Client: What is the target, and where does the binder sit?

Consultant: It is a cupin from Cupriavidus, possibly just one domain of the protein. The site is a patch of strands and loops mixing hydrophobic side chains, exposed backbone and charged groups, met by two helices of a 75-residue minibinder. All structures and outcomes here are computed predictions, not assay results.

Client: Here is the target sequence: MPPRRSAPAHDARTEGVFSRVDAMTLEDCPIEPDWVRAGQPHARAATHAMARDGLASTHLWECSAGAFAWRFSVEETVLILDGEVRVTSPGGQVRTLRAGDVGHFPAHTTWLWEVDGHVRKIAFCRREVPWPLRLATRALDRLLERARALRPAGGAWRRAGGDAGMSSAP

And the starting binder: MTYEEKKELFWIGVTAYFQYVMERLRELERSGESDSEEAKELRAKKSILQRLFFKVNEQGKFTPEMVEEFLEVLR

Predicted complex (target, then binder):
């Protein structure tokens, strides 16, 4: 008996996208040859999802043994799932990331990555807003700053409902 | 247009089409059409688009060869 055809209203905008990391289909994603420093690292990747504006994305990535200078064009937060990698920052600080470790790599930085055997990670990538939109957000920020300057000083009125002035705990 | 402006436009185009292809493929799979000719064509396009997206978005790469590949995918 063929399955009943569900309504094709399965829109990722409302229903989300779900994957198991061990079931995603990885495809070759060669590292730029100019970035390679040692060995023959073989990278593979799969895109899980992209934000609707395209400025953020989530990827599964893996790489075999080798060393390369990764030039981050976007900021990237990684969770290591398996294996390990030694990373060297632009300032020369060295850290080894293993399964369970979370790291954040700023955009426009170059890091040496050294993989002794294998590494697999989930990456959360965030791109800057495009230059025309950056100009608009700067203009809006100036307008909001002017609006704040025209209001009485004195904090947040303790926010609605007696909310204790929230501390921003990043 | 400057090089950076052309790169931004390329990124926009690749990103938008890649998103479309991924969503359309998910729709075809959910409706039981994974073996359709459309699904097969879209999987081939997806492979190329993913690579182009990684190059431009992750590695900051933008070359005339990448533009040619993207135009080929759009056919």
């Amino acid at each position: 008996m063929p399955p009943r055809r569900s309504a094709p209203a399965h829109d990722a905008r409302t229903e989300g996208v779900f994957s198991r990391v061990d079931a995603m289909t990885l495809e070759d994603c060669p590292i730029e040859p100019d970035w390679v420093r040692a060995g023959q690292p073989h990278a593979r990747a799969a895109t899980h999802a992209m934000a609707r504006d395209g400025l953020a994305s989530t990827h599964l990535w893996e790489c075999s043994a080798g060393a390369f200078a990764w030039r981050f064009s976007v900021e990237e937060t990684v969770l290591i799932l398996d294996g390990e990698v030694r990373v060297t920052s632009p300032g020369g600080q060295v850290r080894t990331l293993r399964a369970g470790d979370v790291g954040h790599f700023p955009a426009h930085t170059t890091w040496l990555w050294e993989v002794d055997g294998h590494v697999r990670k989930i990456a959360f990538c965030r791109r800057e807003v495009p230059w025309p939109l950056r100009l608009a957000t700067r203009a809006l920020d100036r307008l909001l700053e002017r609006a704040r300057a025209l209001r009485p000083a004195g904090g947040a009125w303790r926010r609605a409902g007696g909310d204790a002035g929230m501390s921003s705990a990043p | 247009m400057t090089y950076e402006e052309k790169k931004e436009l390329f990124w926009i185009g690749v990103t938008a089409y890649f998103q479309y292809v991924m969503e359309r493929l998910r729709e075809l799979e959910r409706s039981g059409e994974s073996d359709s000719e459309e699904a097969k064509e879209l999987r081939a396009k997806k492979s190329i688009l993913q690579r182009l997206f990684f190059k431009v978005n992750e590695q900051g790469k933008f070359t005339p060869e990448m533009v040619e590949e993207f135009l080929e995918v759009l056919r």

Trial 1 makes the mutations E5Q and R30A. What happens?

Consultant: Predicted affinity is about the same, so the start remains the running best. On binder helix 1, Gln5 only grazes target Trp131, where Glu5 rests against it. Ala30 still touches target His10 but lacks the arginine's hydrogen bond to its backbone. Neither contact appears essential.

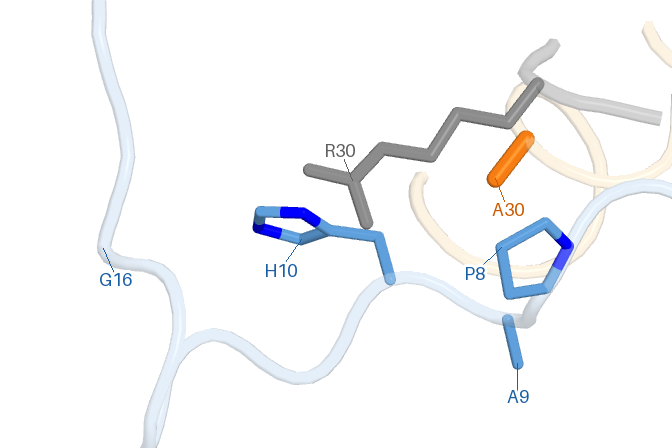
R30A near target Pro8, Ala9 and His10, with the old side chain gray, the new one orange and target residues blue. The close-ups each come from a single predicted structure, whose polar contacts are dashed; the discussion ignores those that don't recur across predictions.

Client: What about R30A with Q50V in trial 2?

Consultant: The pair is strongly disfavored by the calculation. Gln50, on binder helix 2, hydrogen-bonds to the backbone of target Ala45 and Thr47. A valine side chain cannot do that, and the variant has no reliable placement. Since R30A is tolerated in trial 1, Q50V is the likelier cause.

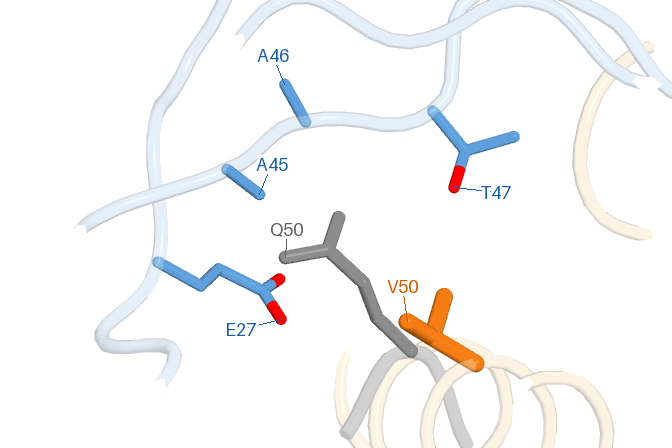
Q50V beside target Glu27, Ala45, Ala46 and Thr47.

Client: Trial 3 combines Q19M and Q50V.

Consultant: This variant is far less likely to bind, by the model, and its pose is uncertain. Besides removing the amide at binder position 50, it removes that of Gln19, which bonds to the backbone of target Ala51. Lost hydrogen bonding is a plausible cause, though neither mutation is isolated.

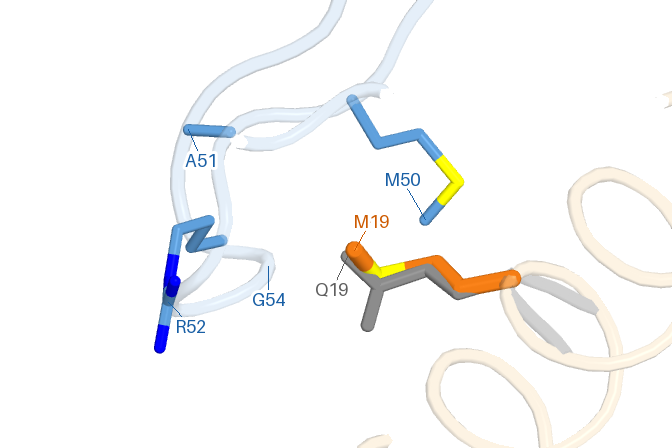
Q19M, laid onto the earlier design's pose, near target Met50, Ala51 and Arg52.

Client: How does W11Y fare in trial 4?

Consultant: It is expected to make little difference and is not kept. Binder Trp11 lies against target Gly54, Leu55 and Arg127. Tyrosine gives up Leu55 but hydrogen-bonds to the Gly54 backbone, while the pose shifts and binder Thr15 leaves Gly54. The gain and losses may cancel.

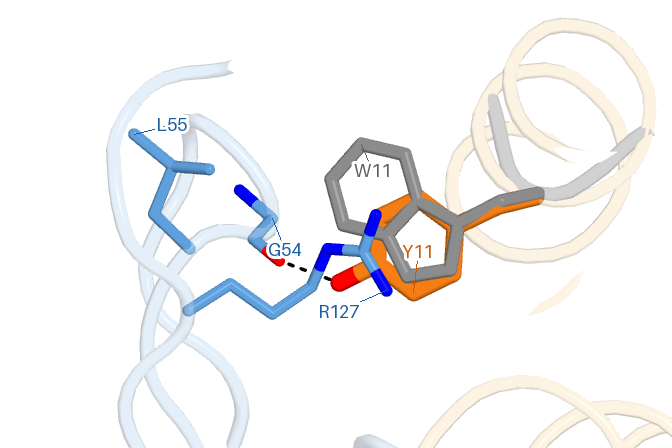
W11Y near target Gly54, Leu55 and Arg127, with the old binder laid onto the new pose.

Client: And F54S in trial 5?

Consultant: It is expected to reduce affinity greatly. Phe54, on binder helix 2, nestles against target Cys29, Ala45 and His59. With serine, no dependable pose emerges, probably because a small polar side chain leaves that surface uncovered.

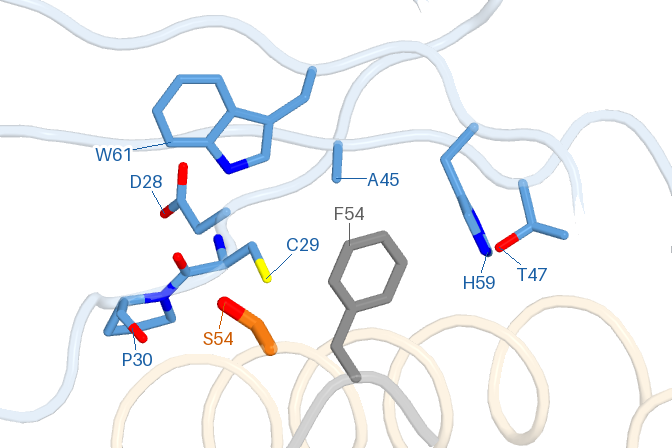
F54S, laid onto the earlier design's pose, near target Cys29, Ala45, His59 and Trp61.

Client: Trial 6 is E58N.

Consultant: It is expected to enhance affinity greatly and becomes the running best. Glu58, on binder helix 2, touches target Cys125 but puts a negative charge near target Glu76. Neutral asparagine hydrogen-bonds to Glu76 instead and retains a backbone bond with target Ser73. Relief of repulsion probably outweighs the contacts lost elsewhere, between binder Arg30 and target His10 and between binder Asn57 and Ser73.

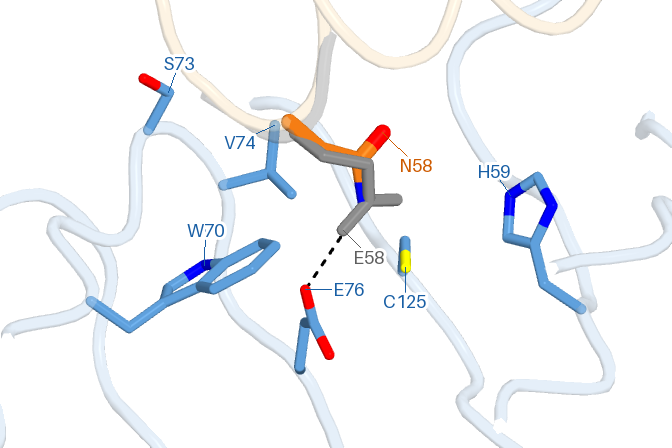
E58N among target Trp70, Ser73, Glu76 and Cys125.

Client: With Asn58 carried forward, what does N57I do in trial 7?

Consultant: It is expected to hurt badly. Binder Asn57 only skims the target, whereas isoleucine settles against target Val74. However, binder Asn58 loses its bond to target Glu76, and binder Phe54 trades target Trp61 and Trp70 for Ala45 and His59. The branched side chain may gain its contact by displacing its neighbors.

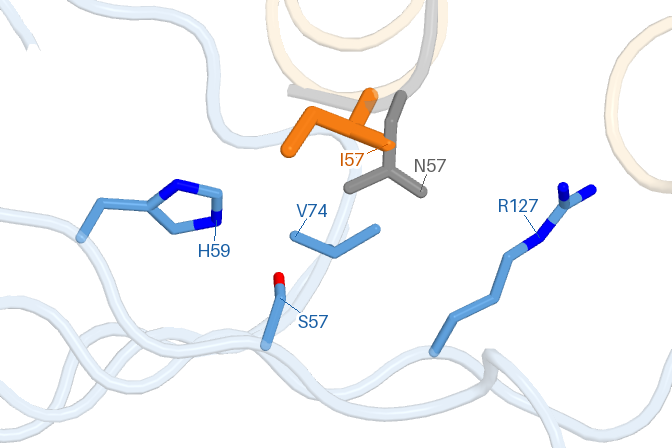
N57I near target Ser57, His59, Val74 and Arg127.

Client: Trial 8 pairs Q19E with K55Y.

Consultant: The calculation strongly disfavors them. Binder Glu19 still touches target Met50 and Arg52 but, lacking glutamine's donor group, loses the bonds to the Ala51 and Arg52 backbone. Binder position 55 makes only glancing contact either way, while Asn58 loses its bonds to target Ser73 and Glu76. Either mutation could contribute.

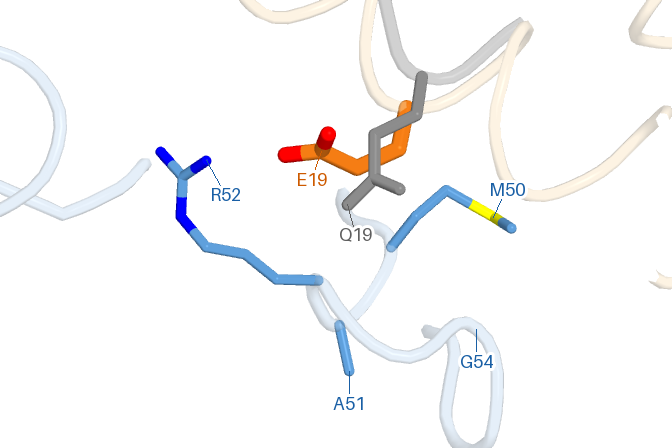
Q19E beside target Met50, Ala51 and Arg52.

Client: What of F53W and K61E in trial 9?

Consultant: Together they are expected to reduce affinity sharply. Binder Trp53 keeps phenylalanine's contacts with target Met50 and His59 but loses Ser57. In the binder's loop, the salt bridge from Lys61 to target Glu32 gives way to neighboring negative charges, and binder Asn58 again loses its hydrogen bonds. Both bulk and repulsion are plausible causes.

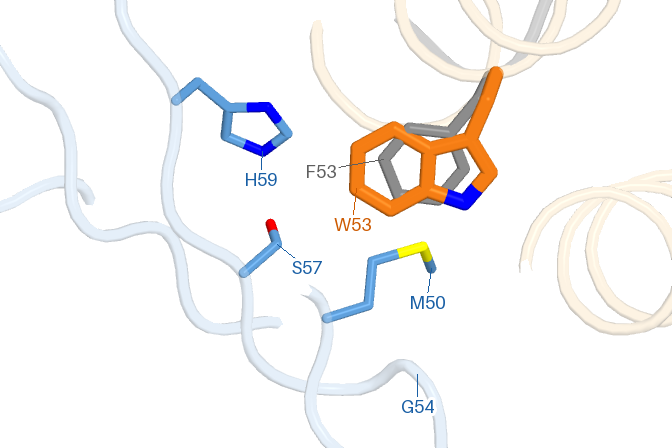
F53W near target Met50, Ser57 and His59.

Client: Trial 10 tries K61I alone.

Consultant: Modelled affinity is essentially unchanged, so Lys61 stays in the binder. Isoleucine still leans on target Glu32, without the salt bridge. Nearby, binder Asn57 replaces Gly60 in bonding to target Ser73, and Asn58 lets go of target Glu76. The salt bridge therefore seems dispensable.

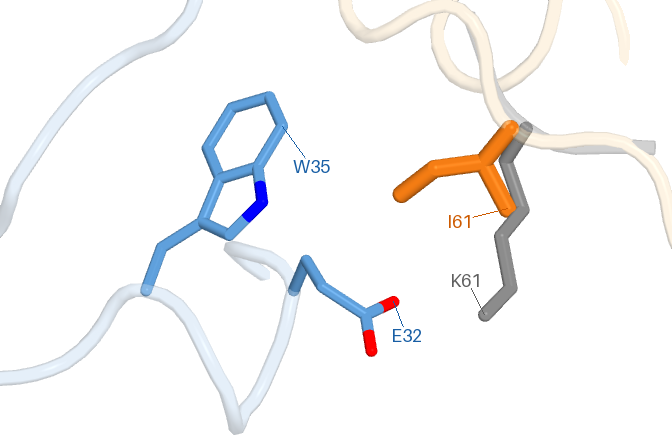
K61I beside target Glu32 and Trp35.

Client: How about F18L in trial 11?

Consultant: It is expected to hurt. Phe18, on binder helix 1, spans target Thr47 and Met50, while leucine reaches only Met50. Binder Gln50 also loses its bond to target Ala45 and its contact with Ala46. The larger ring may both cover this strand and support the glutamine.

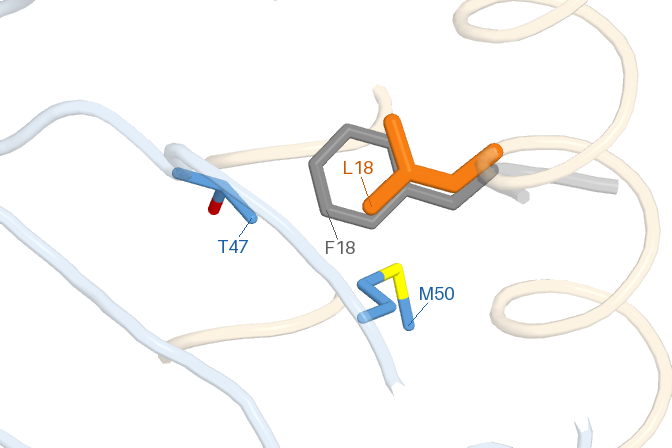
F18L beside target Thr47 and Met50.

Client: Trial 12 is Q59L.

Consultant: That design is less likely to bind, by the model. Binder Leu59 preserves the contacts with target Glu32, Trp35 and Trp70, but not glutamine's hydrogen bond to the Pro30 backbone. Binder Phe54 also slips off target Trp61. Even beside tryptophans, this position seems to prefer an amide.

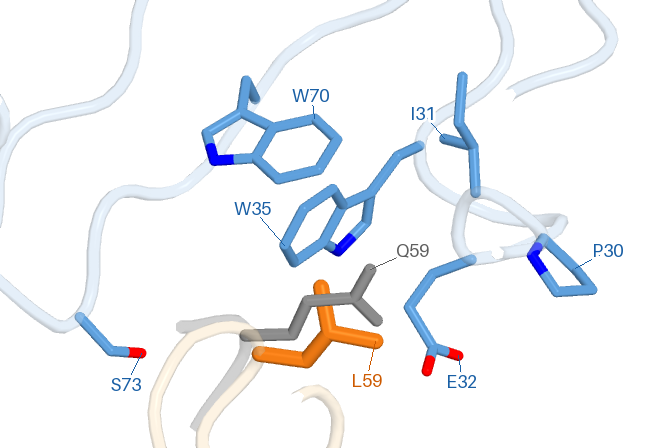
Q59L among target Pro30, Glu32, Trp35 and Trp70.

Client: And Q19H with R30P in trial 13?

Consultant: The combination is disfavored by the calculation. Binder His19 touches target Arg52 but loses Met50 and glutamine's bonds to the target backbone. Binder position 30 is marginal to the interface before and after, although proline could disturb helix 1. The effects cannot be separated.

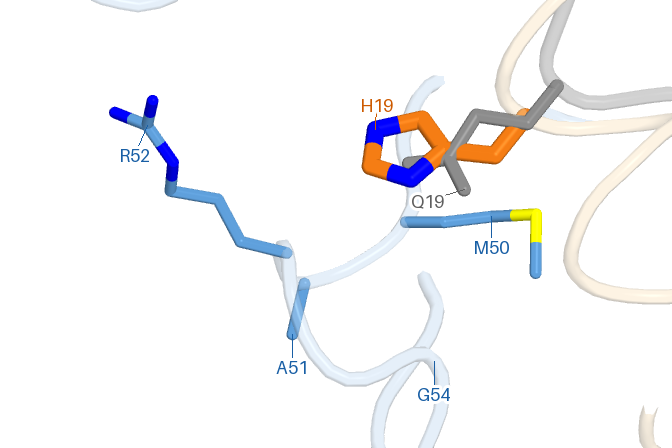
Q19H near target Met50, Ala51 and Arg52.

Client: Trial 14 brings F54R and N58L.

Consultant: They are expected to hurt severely, and the model cannot place the binder with confidence. In the running best, Phe54 meets target Cys29, Trp61 and Trp70, a hydrophobic setting that probably suits a charged arginine poorly. Binder Leu58 also lacks the amide that bonds to target Glu76.

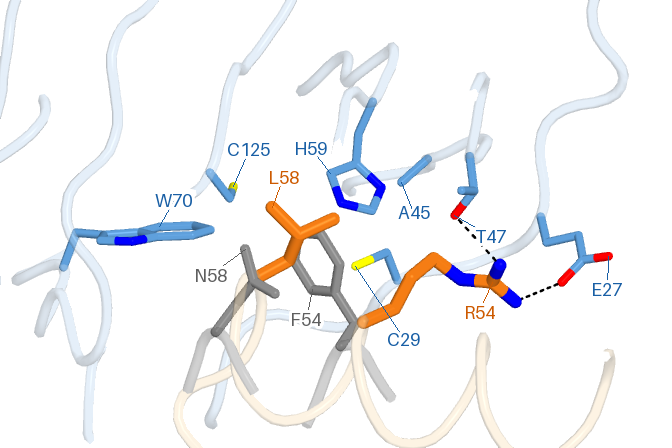
N58L and F54R near target Cys29, His59, Trp70 and Cys125.

Client: Trial 15 brings S47A and F54L.

Consultant: The pair is expected to enhance affinity and joins Asn58 in the running best. On binder helix 2, Ala47 rests against target Glu27 in place of serine's hydrogen bond. Leu54 contacts target Cys29 and His59 rather than Cys29 and the tryptophans. Binder Lys55 and Gln59 gain bonds to the backbone of target Pro30 and Glu32, respectively, so the helix may sit better, though neither mutation can take sole credit. Binder Asn58 loses its bond to target Glu76, suggesting that removing the charge there matters more than that bond.

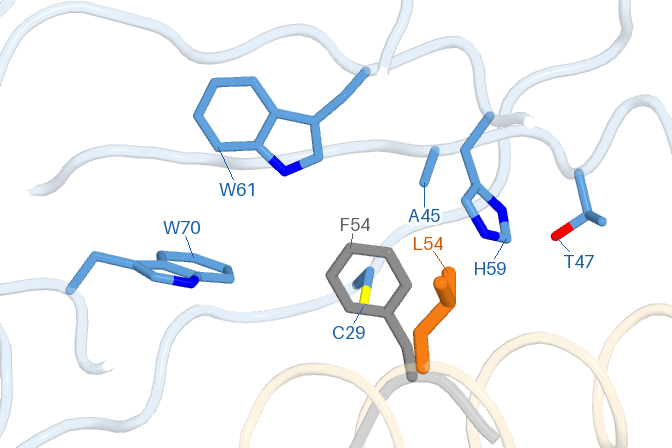
F54L among target Cys29, His59, Trp61 and Trp70.

Client: On that design, what do L54Q and K55E do in trial 16?

Consultant: They make binding far less likely, by the model. Binder Gln54 keeps target Cys29 but loses His59. Glu55 has no lasting contact, giving up lysine's bond to target Pro30 and salt bridge with Glu32. Farther away, binder Glu8 trades its salt bridge with target Arg127 for contacts with Pro130 and Trp131. Added polarity and reversed charge may together unsettle the interface.

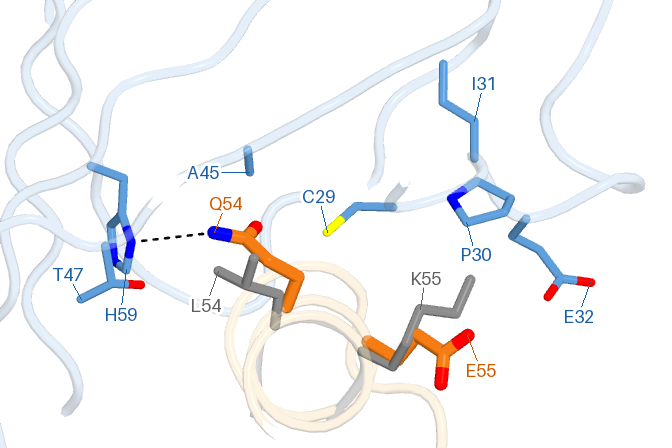
L54Q and K55E near target Cys29, Pro30, Glu32 and His59.

Client: Trial 17 combines F53Y and Q59D.

Consultant: They are strongly disfavored by the calculation. Binder Tyr53 keeps the ring's contacts and adds a hydrogen bond to target Ser57. Binder Asp59, however, loses target Trp70 and the bonds to the Pro30 and Glu32 backbone, and sets a negative charge beside Glu32. That makes aspartate the likelier cause, though it is not tested alone.

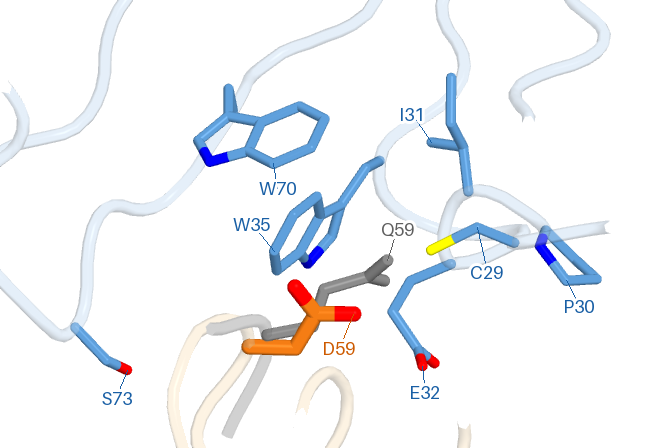
Q59D among target Pro30, Glu32, Trp35 and Trp70.

Client: What about M22L in trial 18?

Consultant: It is expected to reduce affinity. Met22, on binder helix 1, touches target Thr47 and Met50, while leucine retains only Met50. As at binder position 18, reaching Thr47 appears to matter.

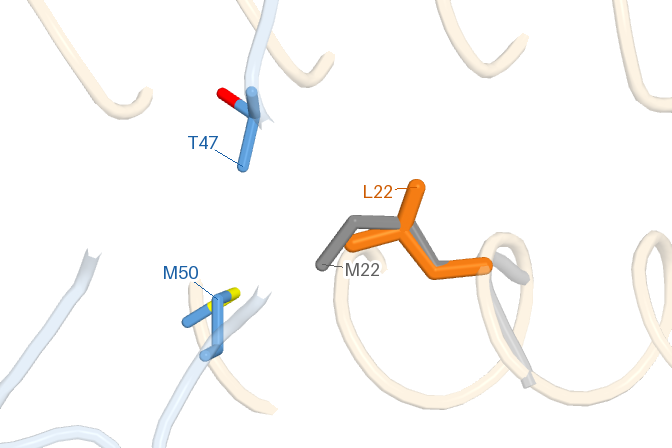
M22L beside target Thr47 and Met50.

Client: Which design is best overall?

Consultant: The one from trial 15, carrying S47A, F54L and E58N. The calculation favors it greatly over the start, and its interface is predicted with confidence.

Its sequence is: MTYEEKKELFWIGVTAYFQYVMERLRELERSGESDSEEAKELRAKKAILQRLFLKVNNQGKFTPEMVEEFLEVLR

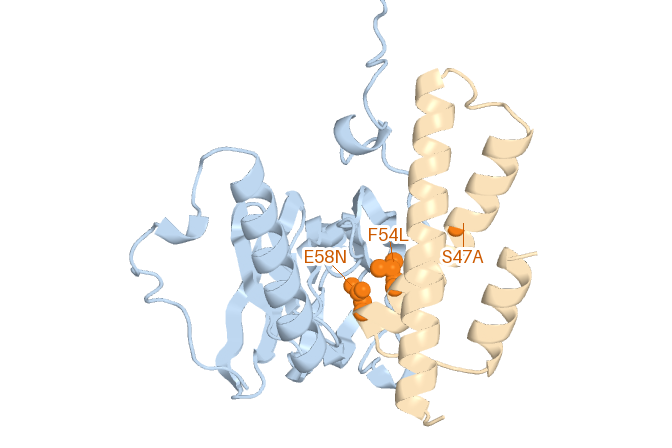
The whole final complex, with the target pale blue, the binder pale orange and side chains that differ from the start as orange spheres.

Client: So what does this target want from a binder?

Consultant: The predictions favor hydrophobic cover over target Thr47, Met50, His59 and Cys29. On the binder, that means Phe18 and Met22, which reach farther than leucine, along with Phe53 and a nonpolar residue at 54, where leucine does best in company with Ala47.

Around that center, they favor glutamines at binder positions 19, 50 and 59, whose amides can bond to exposed target backbone. Near the target's acidic residues, they favor neutral Asn58 by Glu76 and retain Lys55 by Glu32. Binder positions 5, 11, 30 and 61 tolerate some change.

They disfavor glutamate at binder position 58, isoleucine at 57 and leucine at 59, and every variant with a polar residue at 54 fares poorly. Acidic residues at 19, 55, 59 and 61 also look worth avoiding, although that evidence comes only from paired mutations.